# Minibinder substitutions against a Bacteroidota ASCH domain

A proline set in a strand marked the middle of the binding site on this target, an ASCH domain-containing protein from Bacteroidota. Around it lay aliphatic side chains and a few charged ones, facing the second and third helices of a 92-residue minibinder.

Target sequence: MSQKIDLFWNDFLKANPGNKIKNKPESFYFCDNEKDANECADLVIKGIKQATATSLWWFEKHNHPLPKPGDQYIITDWEGNPKAIIETTIVTPTPFNLVSSKFAEIEGEGDKSLDYWRKVHMTYYQREMEPFGDKFTEDMIIICEHFKTIYTI

Starting binder: MDIAAIYRSMSDMNKQLFIYLLQSFRQAREEDDDREEAKEVFRQSMRYLFRRAGVEFSDELFELLMDEDMADYIIALYEESEADADRDRDAR

Structures and effects on binding were all computed, with each predicted interface given a score, and nothing was measured. Every mutant was made from the best binder so far, called the reference, and compared with it.

## Leu21 to Ile, Val41 to Asn

In the starting binder, Leu21 rested on the central proline, target Pro93, and Val41 lay against target Thr94 and Leu98. The predicted effect of replacing both was neutral. Ile21 kept the proline contact, while Asn41 reached only Leu98, suggesting some tolerance at both positions.

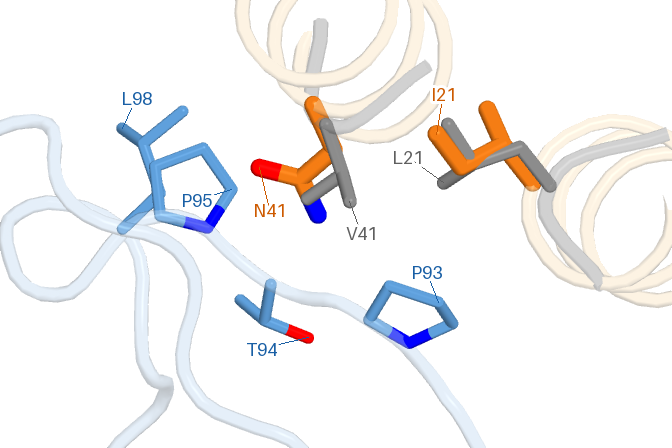
Val41 to Asn and Leu21 to Ile near Pro93, Thr94 and Leu98, with old side chains gray, new ones orange and target residues blue. In every panel, a dashed line is a polar contact in that particular model; the text counts only contacts that most of the models share.

## Leu21 to Phe, Ser45 to Ile, Arg51 to Asn

Leu21 touched target Pro93, Ser45 grazed the target's Pro93 to Pro95 stretch and Ile141, and Arg51 formed a salt bridge with target Asp139. This mutant was far inferior by the score. Phe21 stayed on Pro93 and Ile45 met Pro95 and Ile141, but the salt bridge vanished and binder Gln16 and Tyr20 left target Leu66. Added bulk may have displaced the helices, though the lost charge pair could also have mattered.

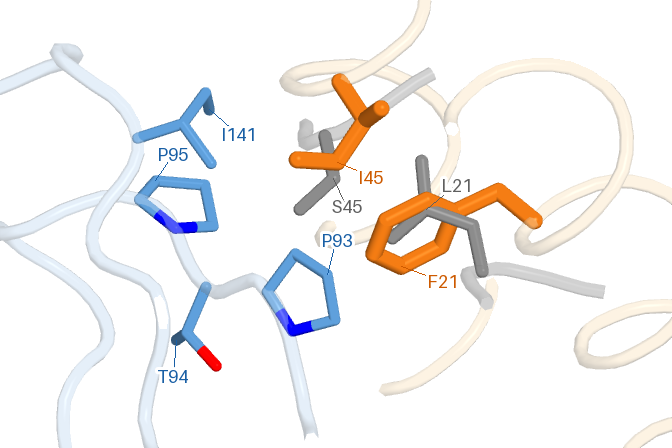
Ser45 to Ile and Leu21 to Phe beside target Pro93, Pro95 and Ile141.

## Leu21 to Ile, Ser24 to Ala, Tyr48 to Trp

Leu21 sat on target Pro93, Ser24 hydrogen-bonded to the backbone of target Val91, and Tyr48 covered target Asp139, Met140 and Ile141. The predicted effect was positive, and all three substitutions entered the reference.

Ile21 held Pro93, Ala24 settled against target Thr92, and Trp48 spanned target Leu56 and Ile141. The broad indole plausibly suited those aliphatic side chains, but its contribution was not isolated.

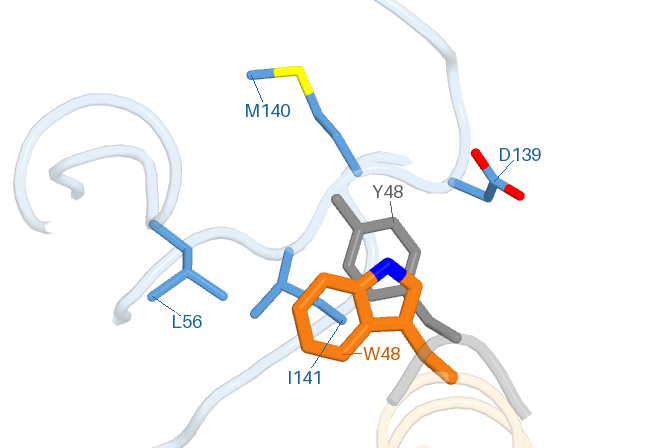
Tyr48 to Trp among target Leu56, Asp139, Met140 and Ile141.

## Gln27 to Phe, Ser45 to His

Gln27 leaned on target Ile90, and in this reference Ser45 hydrogen-bonded to the backbone of target Pro93. The pair had a strongly negative predicted effect. Phe27 found no stable partner. His45 kept the hydrogen bond and touched target Pro95, while binder Val41 lost target Leu98. A ring at position 45 may have been too large to fit so close to the strand.

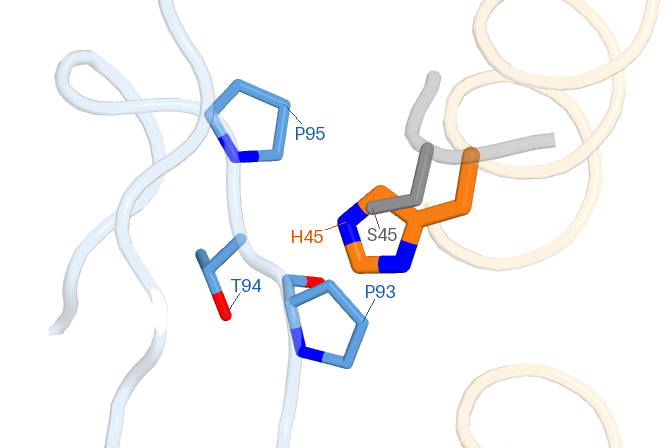
Ser45 to His next to target Pro93, Thr94 and Pro95.

## Gln27 to Ala, Glu40 to Leu

Gln27 contacted target Ile90, whereas Glu40 only brushed target Leu98. By the score, the mutant was level with the reference. Leu40 gained a hold on Leu98 and Ala27 gave up Ile90. Unless these changes cancelled, the Ile90 contact was dispensable, which pointed to added bulk as the previous mutant's problem.

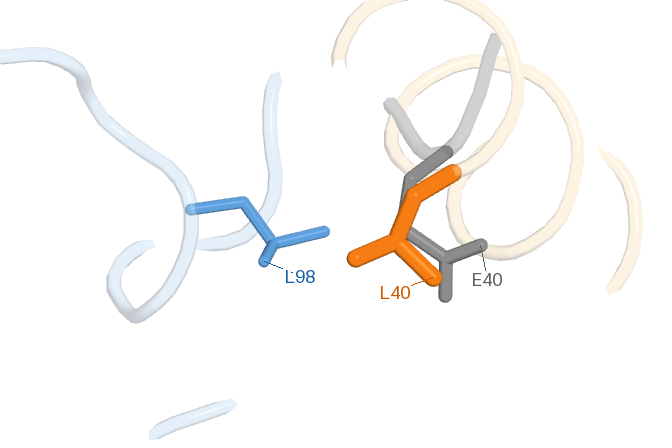
Glu40 to Leu beside target Leu98.

## Ala24 to Val, Gln44 to Met

Ala24 lay against target Thr92 and Gln44 against target Leu98. The predicted effect was negligible. Val24 and Met44 kept the same partners, so extra hydrophobic surface apparently added little here.

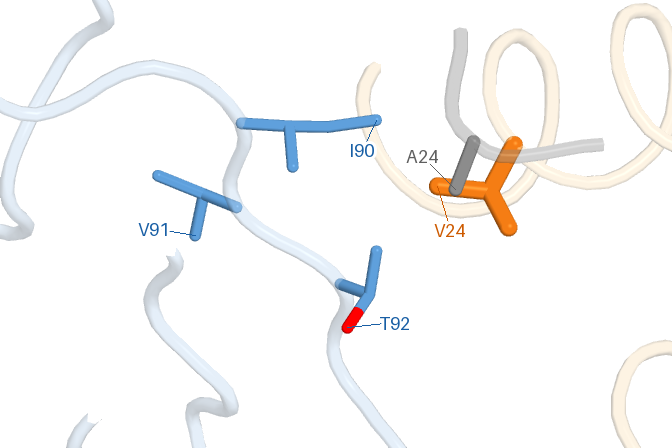
Ala24 to Val facing target Ile90, Val91 and Thr92.

## Tyr20 to Thr, Gln44 to Glu

Tyr20 stretched across target Leu66, Pro69, Val91 and Pro93 and hydrogen-bonded to the backbone of target Pro67. Gln44 touched target Leu98. The mutant proved superior by the score and became the reference.

Thr20 retained only Val91 and Pro93, and Glu44 stayed on Leu98. Binder Gln16 gained a hydrogen bond to the Leu66 backbone and binder Asp34 a salt bridge with target Lys102, while binder Glu82 lost its pairing with target Lys68. Removing the ring may have let the second helix sit more snugly, although neither substitution was tested alone.

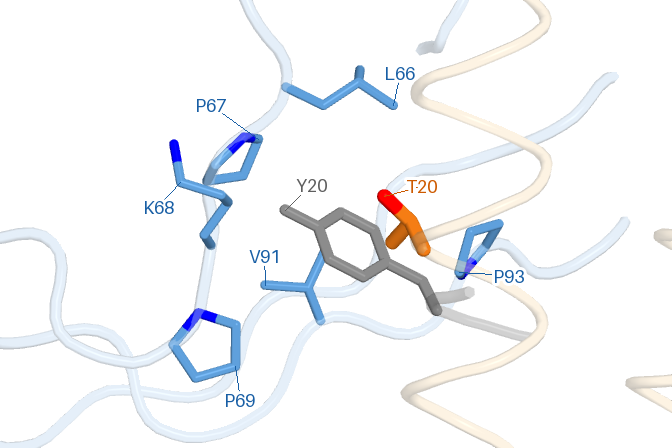
Tyr20 to Thr near target Leu66, Pro67, Pro69, Val91 and Pro93.

## Gln23 to Arg, Phe42 to Thr

Neither Gln23 nor Phe42 had a lasting contact with the target. Their replacement left the score about where it was. Arg23 just reached target Lys68, a like charge, and Thr42 remained off the interface, so there was probably little to gain.

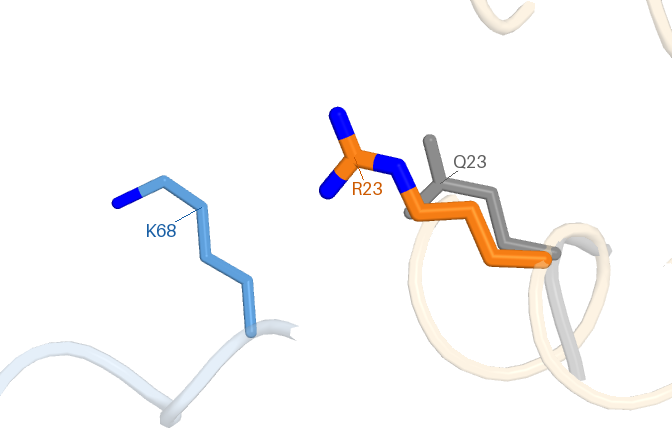
Gln23 to Arg near target Lys68.

## Leu17 to Tyr, Thr20 to Ser, Glu44 to Arg

Leu17 bridged target Leu66 and Pro93, Thr20 touched target Val91 and Pro93, and Glu44 rested on target Leu98. The predicted effect was negative by a wide margin. Tyr17 traded Leu66 for target Leu56 and Ile141, and Ser20 lost Val91. Arg44 added contact with target Pro95 and a hydrogen bond to target Asn97. These gains may have been outweighed by crowding from the tyrosine or by the loss of threonine's methyl group.

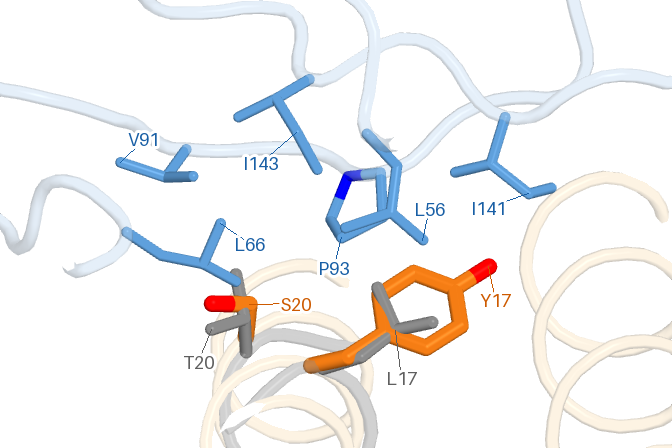
Leu17 to Tyr and Thr20 to Ser among target Leu56, Leu66, Val91, Pro93 and Ile141.

## Glu40 to Leu, Ala91 to Thr

Glu40 now lay against target Leu98, while binder Ala91, near the C terminus, had no steady partner. No appreciable effect was predicted. Leu40 took over the Leu98 contact and Thr91 stayed clear of the target. The salt bridge from binder Asp34 to target Lys102 disappeared at no evident cost.

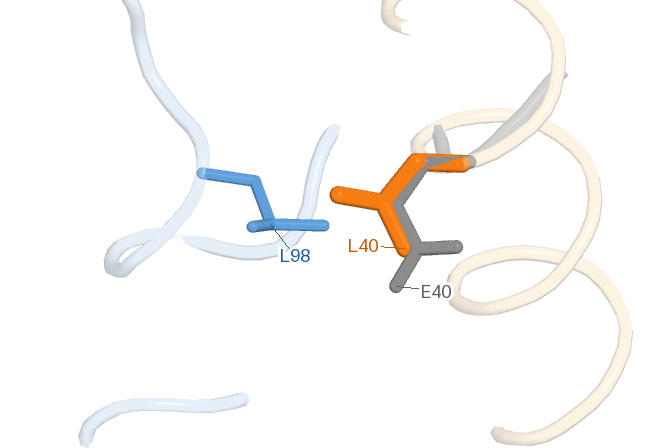
Glu40 to Leu against target Leu98.

## Gln16 to Glu, Ala91 to Thr

Gln16 both touched target Leu66 and hydrogen-bonded to its backbone, and binder Ala91 was away from the interface. The mutant scored on a par with the reference. Glu16 preserved both interactions and also met target Pro65, while Thr91 remained free. Either an amide or a carboxylate can accept a backbone hydrogen bond, which may explain the equivalence.

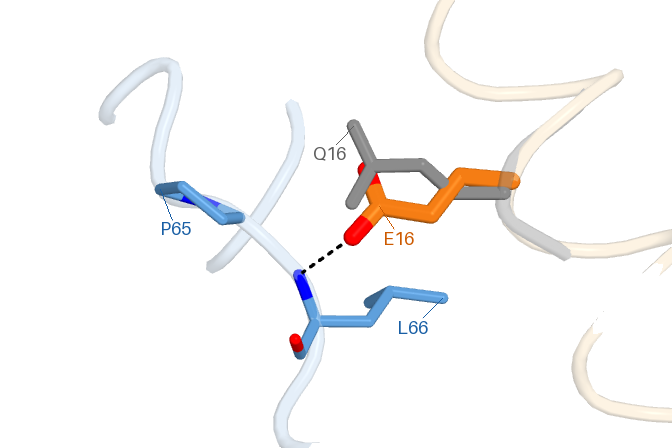
Gln16 to Glu beside target Pro65 and Leu66.

## Gln16 to Glu, Gln23 to Arg, Glu40 to Leu

Gln16 engaged target Leu66, Gln23 had no stable partner, and Glu40 touched target Leu98. Together the substitutions had a neutral predicted effect. Glu16 again added target Pro65, Arg23 skimmed target Lys68, and Leu40 stayed on Leu98. Combining previously tolerated substitutions revealed no hidden benefit.

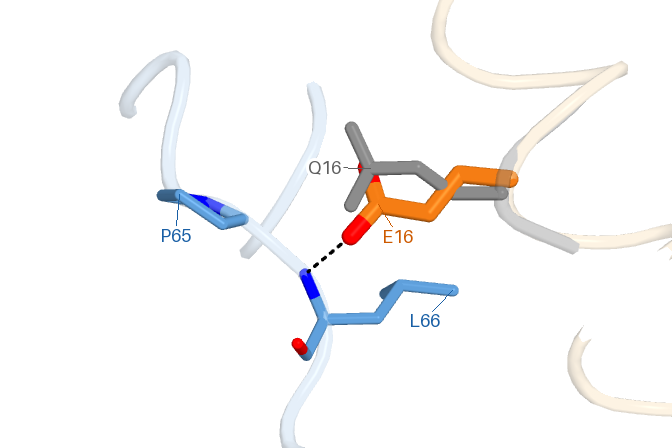
Gln16 to Glu at the target loop bearing Pro65 and Leu66.

## Asn14 to Gln, Leu17 to Tyr, Glu44 to Ile

Asn14 grazed target Glu60, Leu17 sat between target Leu66 and Pro93, and Glu44 contacted target Leu98. The result was inferior by the score. Gln14 lost touch with the target, and Ile44 added target Pro95. Tyr17 again abandoned Leu66, this time for target Leu56, Ile141 and Ile143, and binder Trp48 lost target Asp139, as it had with the earlier Tyr17. The tyrosine may have intruded on the tryptophan's patch, but both mutants also lacked Glu44.

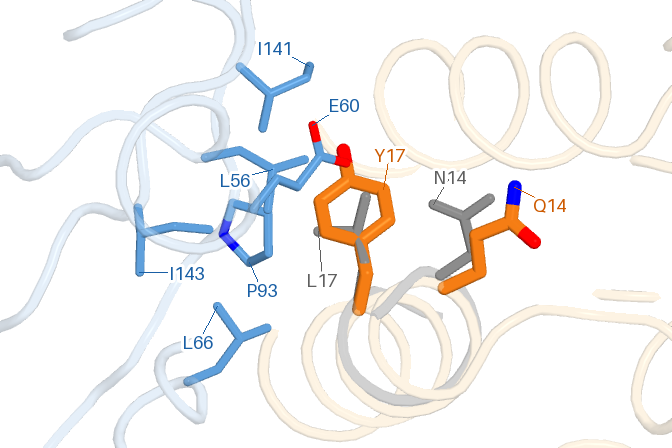
Leu17 to Tyr and Asn14 to Gln near target Leu56, Glu60, Leu66, Pro93, Ile141 and Ile143.

## Asp34 to Val, Val41 to Ile

Asp34, in a binder loop, paired with target Lys102, and Val41 touched target Thr94 and Leu98. The predicted effect was close to nil. Ile41 kept both partners and Val34 had none. The salt bridge again appeared expendable, as solvent-exposed charge pairs often are.

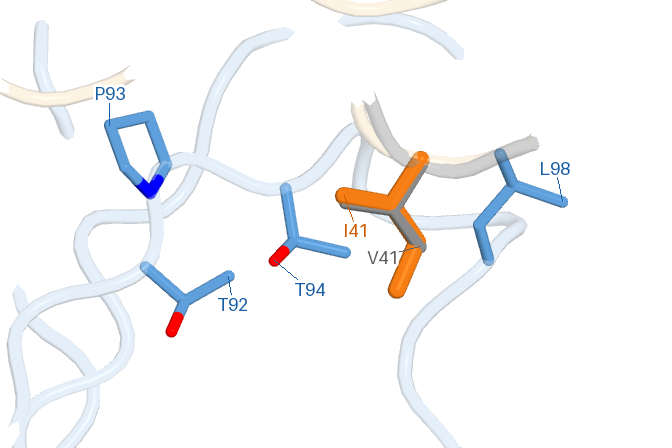
Val41 to Ile near target Thr94 and Leu98.

## Gln16 to Glu, Leu61 to Ile

Gln16 bound the backbone and side of target Leu66, while Leu61, in the fourth helix, lay outside the interface. The score hardly moved. Glu16 extended to target Pro65 as before, and Ile61 made no contact. Binder Met13 slipped off target Leu56 without an apparent penalty.

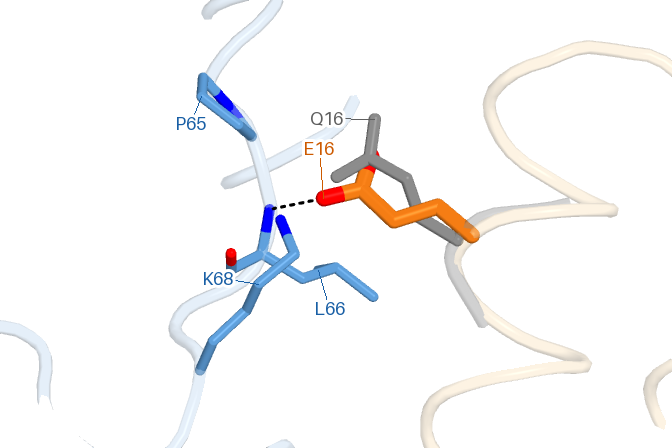
Gln16 to Glu with target Pro65, Leu66 and Lys68.

## Gln16 to Glu, Asp72 to Ser, Ala91 to Thr

Of these binder residues only Gln16 reached the target, at Leu66. The mutant was neither superior nor inferior by the score. Glu16 repeated its Pro65 and Leu66 contacts, and Ser72 and Thr91 remained detached, consistent with those fifth-helix positions contributing little.

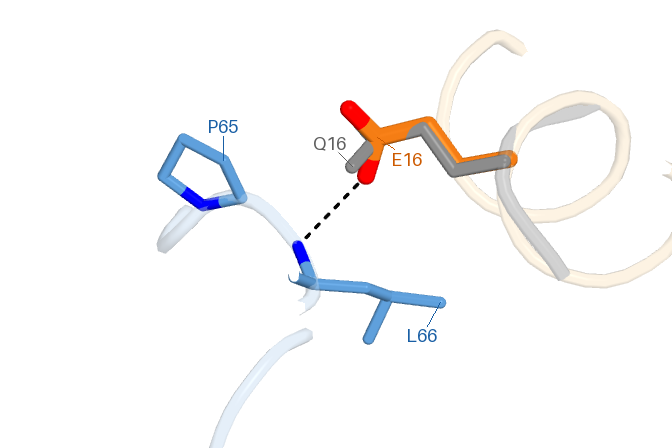
Gln16 to Glu alongside target Pro65 and Leu66.

## Thr20 to Val, Glu44 to Leu, Ser45 to Tyr

Thr20 touched target Val91 and Pro93, Glu44 lay on target Leu98, and Ser45 lightly met target Pro93, Pro95 and Ile141. A large negative effect was predicted. Val20 kept its partners, Leu44 lost Leu98, and Tyr45 pressed on both prolines and hydrogen-bonded to the Pro93 backbone. The whole binder shifted, pulling its Ala24 off target Thr92 and its Val41 off target Thr94. The tyrosine likely acted as a wedge, since every larger residue tried at position 45 came with a steep decline, though always alongside other substitutions.

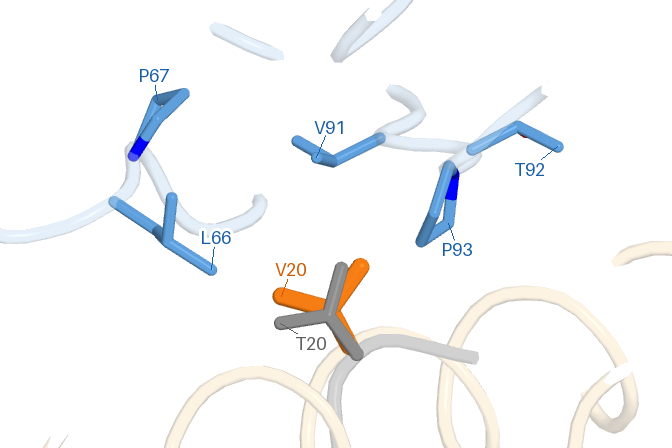
Thr20 to Val near target Leu66, Val91 and Pro93.

## What the predictions favored at this site

The best design carried Tyr20 to Thr, Leu21 to Ile, Ser24 to Ala, Gln44 to Glu and Tyr48 to Trp. It was far superior to the start by the score, and its interface was predicted with confidence.

Final binder: MDIAAIYRSMSDMNKQLFITILQAFRQAREEDDDREEAKEVFRESMRWLFRRAGVEFSDELFELLMDEDMADYIIALYEESEADADRDRDAR

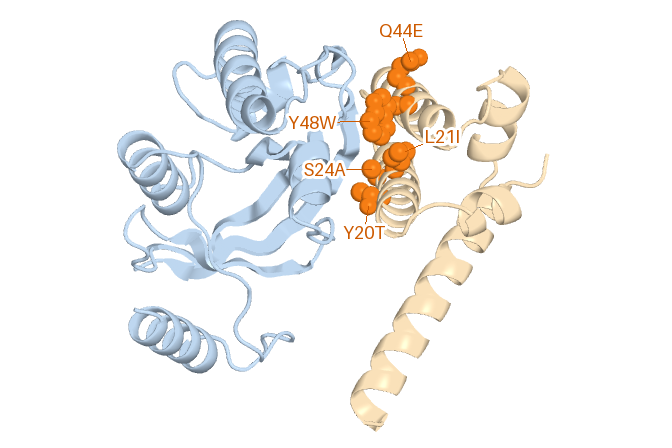
The final complex, with the target pale blue, the binder pale orange and side chains that differ from the start shown as orange spheres.

The predictions favored compact side chains around target Pro93 and its strand: Leu17, Thr20, Ile21 and Ala or Val at binder position 24. Beside them, binder Trp48 provided a broad aromatic face for target Leu56 and Ile141. Binder Met13, never varied, covered target Leu56, Phe59, Glu60 and Leu66, and either Gln or Glu at position 16 satisfied the Leu66 backbone.

The binder positions facing target Leu98 were more permissive. Position 40 accepted Glu or Leu, and position 41 accepted Val, Ile or Asn. Glu44 belonged to the best design, while Arg, Ile and Leu there appeared only in inferior mutants. The salt bridge to target Lys102 seemed optional, and the one from binder Arg52 to target Glu60 was not tested.

The substitutions to avoid, inferred from combined mutants, were bulky replacements for Ser45, tyrosine at position 17 and possibly phenylalanine at position 21. Modelled binding appeared to depend more on a close fit against the proline-bearing strand than on extra contacts.